# Editing a nanobody against a bacterial 8-oxo-dGTP diphosphatase

A valine on one strand of this target offers its backbone for hydrogen bonding, so a binder's loop can pair with it directly. The target is an 8-oxo-dGTP diphosphatase from Spirochaetota, and the site also takes in a glutamate-rich helix and a loop bearing a lysine. All structures and binding effects here come from computer models, and none is an experimental observation.

The target sequence: MEERNTTAGIVRQDGKLLIAKRVEGGPVGGLWEFVGGKCRHCETPEEALVREFEEELGISVVVGKLLATHTFENNHVRYHLGAYEVKRVDSKPITLSVHTEIAWVSFSELDAYTFPPSDQAIISQLR

The starting nanobody: EVQLVESGGGLVQPGGSLRLSCAASGFSLSNMLLSWVRQAPGKGLEWIGEIWLSRSTTYNPSLKSLVTISRDNSKNTLYLQMNSLRAEDTATYYCTALHIWYYDLDSVRKYWGQGTTVTVSS

Numbering runs sequentially along each chain, without an antibody scheme. The valine is target V63, which pairs with the backbones of I100 and Y102 in the binder's CDR3, while CDR2 lies near target E54, S60 and K92. Each candidate is compared with the parent sequence, meaning the best design so far.

1. What happens with W to S at position 52, T to S at position 58 and W to Y at position 101? Binder W52 rests against target E54, I59 and S60, T58 against K92, and W101 against E46 and V63. The candidate is predicted to bind better and becomes the parent sequence. S52 now hydrogen-bonds to target E54 and S58 to K92, while Y101 meets E46 and G64. Small hydroxyl groups plausibly suit these charged partners, though no single edit can take the credit.

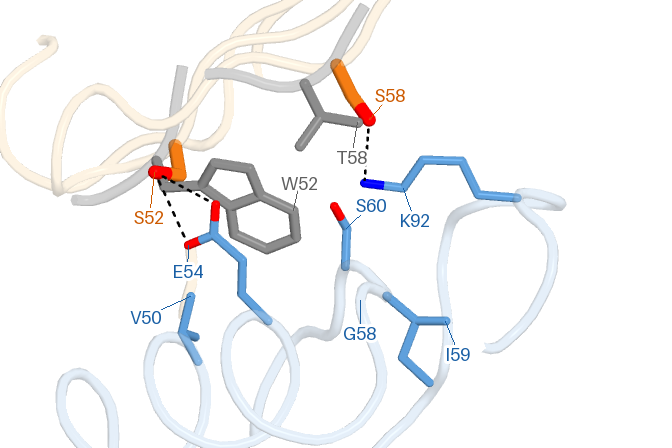
W to S at position 52 and T to S at position 58, with old side chains gray, new ones orange and target residues, including E54, S60 and K92, blue. The close-ups each come from a single predicted structure, whose polar contacts are dashed; the text goes by what most predictions agree on, which may be fewer bonds.

2. How about L to M at position 33, S to R at position 56 and L to N at position 105? Binder L33 grazes the target around V50 and V62, S56 hydrogen-bonds to E54, and L105 nestles among G64, E85, V86 and K87. These edits are predicted to impair binding severely. No reliable bound arrangement emerges. Losing the serine's bond or the leucine's nonpolar packing could be responsible.

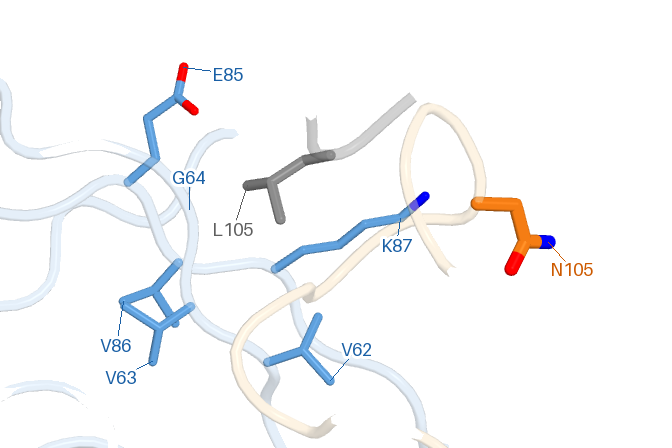
L to N at position 105, overlaid on the parent's pose near target G64, E85, V86 and K87.

3. What does S to D at position 52 do alone? The binder's serine hydrogen-bonds to target E54. This candidate is predicted to bind far worse. Its placement is uncertain, but the likely cause is repulsion between aspartate and the target's glutamate.

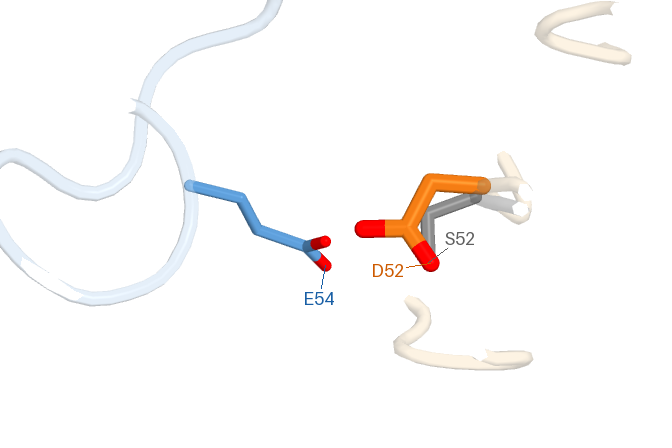
S to D at position 52, overlaid on the parent's pose beside target E54.

4. What follows from S to A at position 54, S to T at position 56 and Y to F at position 102? Binder S54 brushes target E54, S56 hydrogen-bonds to it, and Y102 lies on V62 while pairing with V63. Predicted binding is much worse. The binder shifts: A54 has no lasting contact, T56 touches target E54 without the bond, and F102 keeps the tyrosine's contacts. Weaker polar contact with the helix may explain the loss.

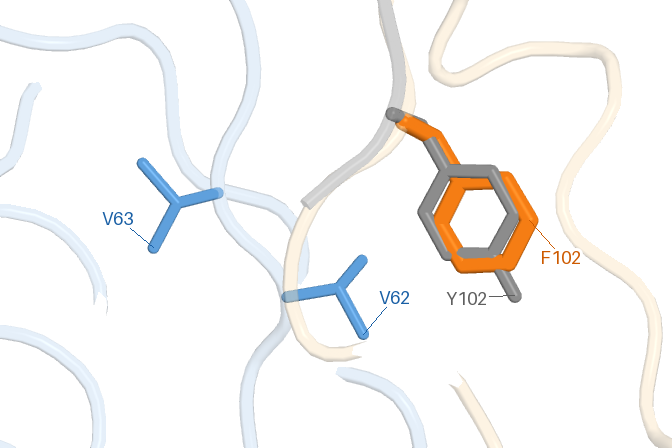
Y to F at position 102, with target V62 and V63.

5. How do Y to P at position 102 and V to Y at position 108 fare? Binder Y102 holds target V62 and V63, while V108 skims V62, K87 and V89. The pair is predicted to impair binding greatly. The nanobody docks differently, with P102 against target L66, T69, H80 and G82, and Y108 against T44. Proline lacks a backbone NH, which probably undoes the strand pairing.

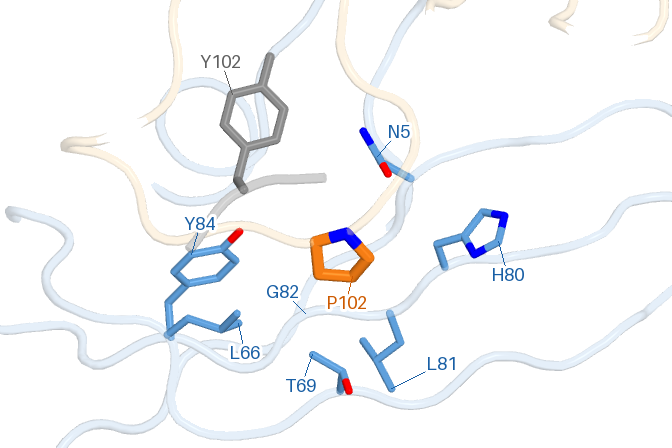
Y to P at position 102, with the old binder overlaid on the new pose near target L66, T69, H80 and G82.

6. What about S to T at position 54 with Y to V at position 102? Binder S54 lightly touches target E54, and Y102 engages V62 and V63. The result is predicted to bind far worse. Both new residues keep those contacts, and binder L98 and L105 gain packing against target V62. However, I100 loses target E46, and L105 loses its backbone bond to K87. Removing the aromatic ring may rearrange CDR3.

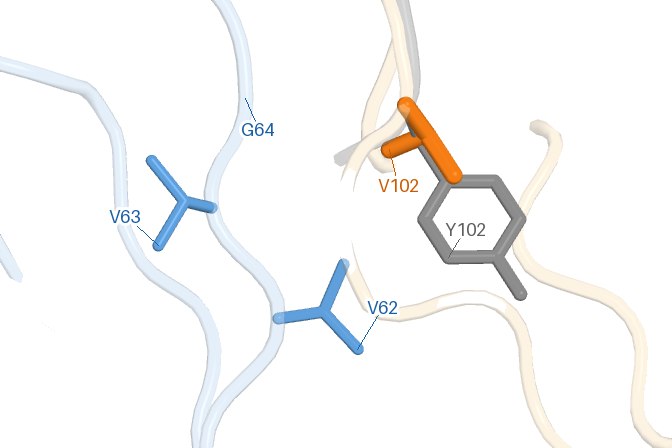
Y to V at position 102, with target V62, V63 and G64.

7. What comes of S to R at position 52 and Y to F at position 101? Binder S52 bonds to target E54, and Y101 sits against E46 and G64. Together they are predicted to impair binding sharply. R52 forms a salt bridge with target E54 but approaches the positive K92, and F101 retains only E46. Bulk and repulsion may outweigh the new bridge.

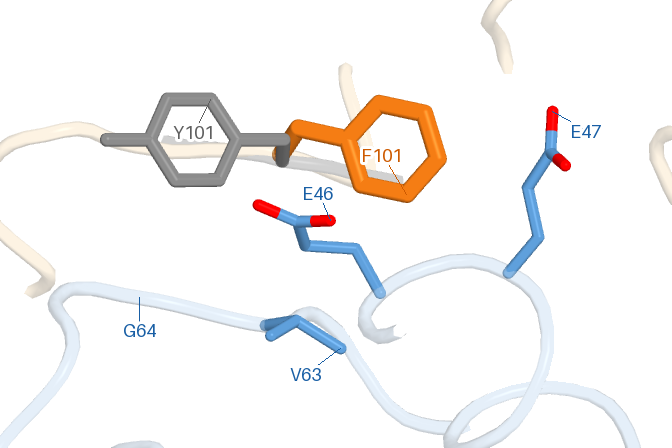
Y to F at position 101, near target E46 and G64.

8. Do L to I at position 53 and S to T at position 54 change anything? Binder L53 only just reaches target E47, as S54 does E54. The edits are predicted to improve binding, and both enter the parent sequence. I53 presses against target E47 and V50, while T54 contacts R51 and hydrogen-bonds to E54. Elsewhere, binder L98 gains target V62 and Y101 loses G64. Side chains that branch near the backbone seem, as a pair, to fit the helix more closely.

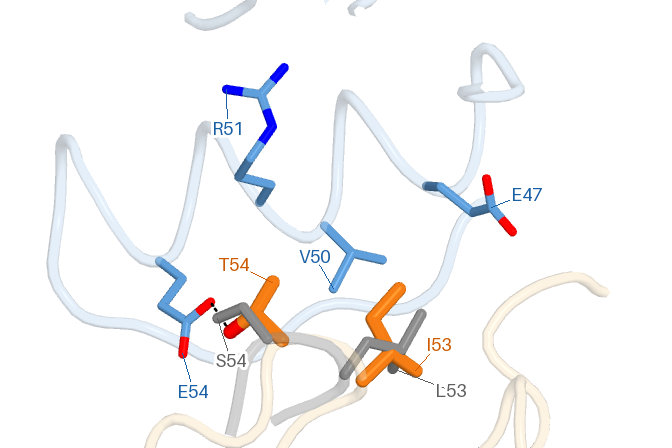
L to I at position 53 and S to T at position 54, with target E47, V50, R51 and E54.

9. What is the effect of L to V at position 98 and L to F at position 105? Binder L98 covers target V62 and V89, and L105 sits among G64, E85, V86 and K87. The candidate is predicted to bind much worse. It cannot be placed with confidence. Valine may be too short for its patch, or phenylalanine too large for its own.

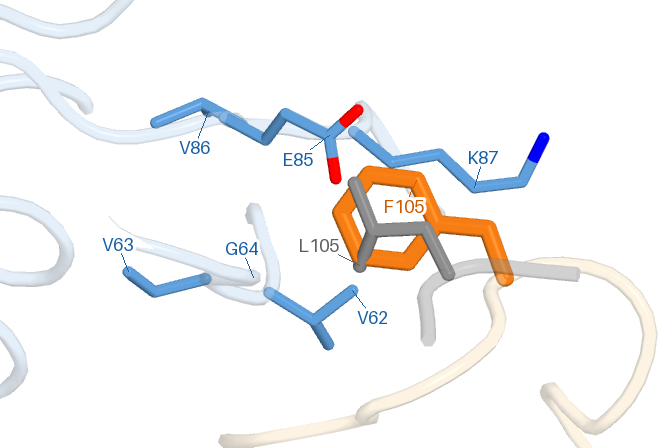
L to F at position 105, near target G64, E85, V86 and K87.

10. Does N to K at position 31 matter? This asparagine in the binder's CDR1 makes glancing contact with target E47. The edit is predicted to improve binding and is carried forward. K31 forms a salt bridge with E47, suggesting that a long, positive side chain suits this acidic part of the helix.

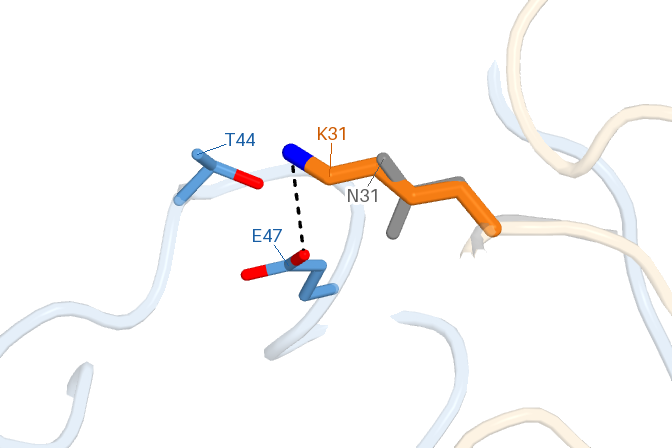
N to K at position 31, with target T44 and E47.

11. Where do T to D at position 54 and Y to R at position 102 lead? Binder T54 touches target R51 and bonds to E54, while Y102 lies along V62 and V63. Binding is predicted to be far worse. There is no dependable pose to inspect, but aspartate may repel target E54, and arginine may suit the nonpolar V62 poorly.

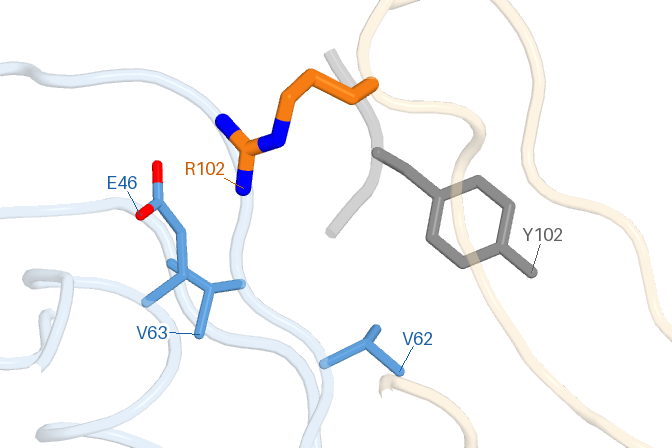
Y to R at position 102, overlaid on the parent's pose near target E46, V62 and V63.

12. What results from M to Y at position 32 and Y to F at position 102? Binder M32 has no consistent target contact, and Y102 engages target V62 and V63. This candidate is predicted to bind better and becomes the parent sequence. Y32 also lacks a steady partner, and F102 preserves the packing and backbone bond, so the contacts do not explain the gain.

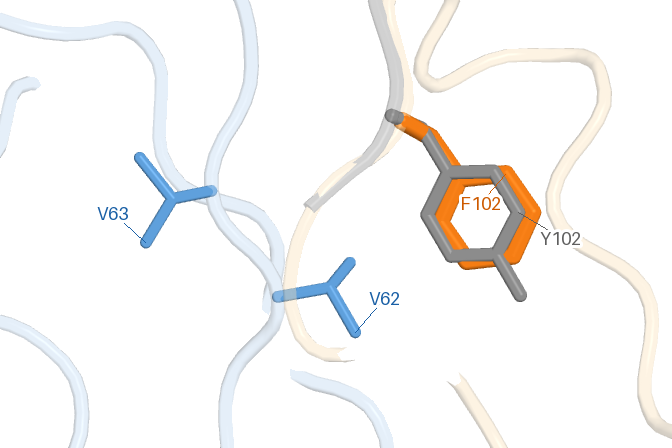
Y to F at position 102, beside target V62 and V63.

13. How does the binder respond to I to K at position 53 and L to W at position 98? Its I53 lies against target E47 and V50, and its L98 against V62 and V89. The edits are predicted to impair binding heavily. No convincing pose is found. Lysine may cover target V50 poorly, or tryptophan may crowd the other two valines.

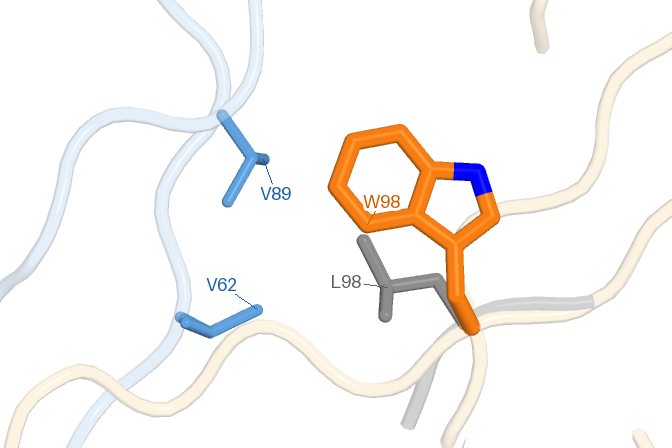
L to W at position 98, overlaid on the parent's pose beside target V62 and V89.

14. What about S to Y at position 52 with F to Y at position 102? Binder S52 bonds to target E54, and F102 meets V62 and V63. The combination is predicted to bind far worse. Y52 leans on target E54 and bonds to S60 and K92 instead, while Y102 keeps the same contacts. Binder S56 loses its packing against target E54, and L105 its backbone bond to K87. A ring at 52 may disturb the surrounding fit.

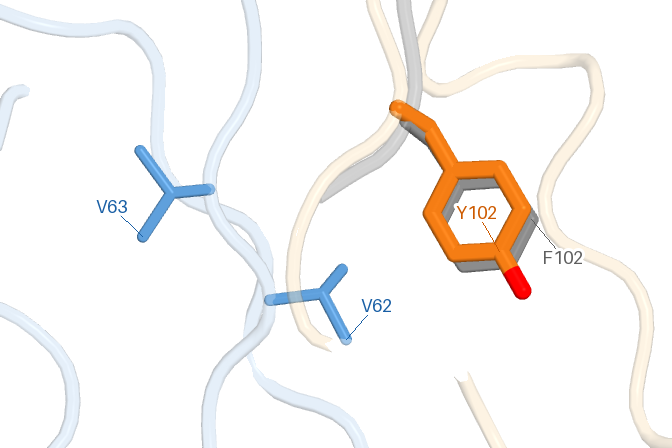
F to Y at position 102, with target V62 and V63.

15. What does T to E at position 54 do? The binder's threonine touches target R51 and E54, hydrogen-bonding to the latter. The edit is predicted to impair binding greatly. The modelled complex is unreliable, but repulsion from target E54 probably outweighs any attraction to R51.

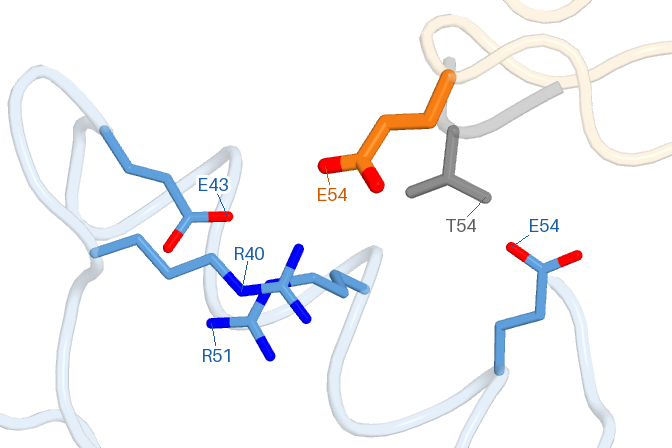
T to E at position 54, with target R40, E43, R51 and E54.

The best design is candidate 12, which has a confidently modelled interface and is predicted to bind far better than the start. It carries the new residues K31, Y32, S52, I53, T54, S58, Y101 and F102.

Its sequence: EVQLVESGGGLVQPGGSLRLSCAASGFSLSKYLLSWVRQAPGKGLEWIGEISITRSTSYNPSLKSLVTISRDNSKNTLYLQMNSLRAEDTATYYCTALHIYFYDLDSVRKYWGQGTTVTVSS

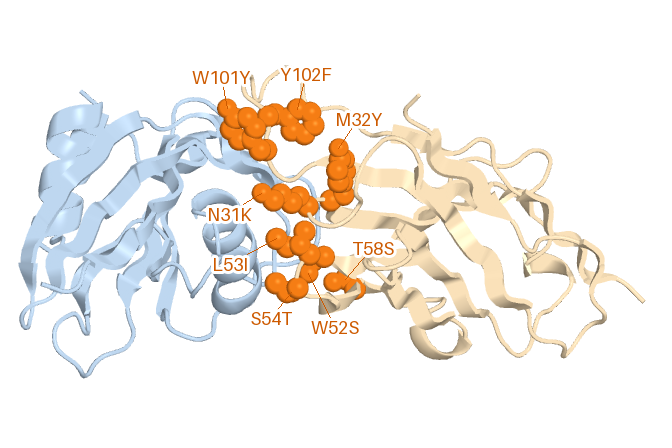
The whole final complex, with the target pale blue, the binder pale orange and side chains that differ from the start as orange spheres.

Along the target's strand, the predictions favor a CDR3 that pairs with V63 through the backbones of binder positions 100 and 102, with an aromatic ring at 102 over target V62. The best design also sets Y101 against target E46 and G64, L98 against V62 and V89, and L105 among G64 and E85 to K87. Candidates that replace either leucine or remove the ring at 102 are all predicted to bind worse, though each carries other edits too.

Along the helix, the predictions favor small hydroxyl side chains at binder positions 52, 54 and 56 around target E54, with isoleucine at 53 against target E47 and V50. Lysine is favored at binder position 31, although its salt bridge is not among the final model's contacts. Binder E50 and S58 hold target K92. The clearest thing to avoid is negative charge at binder position 52 or 54, followed, less certainly, by bulk at 52.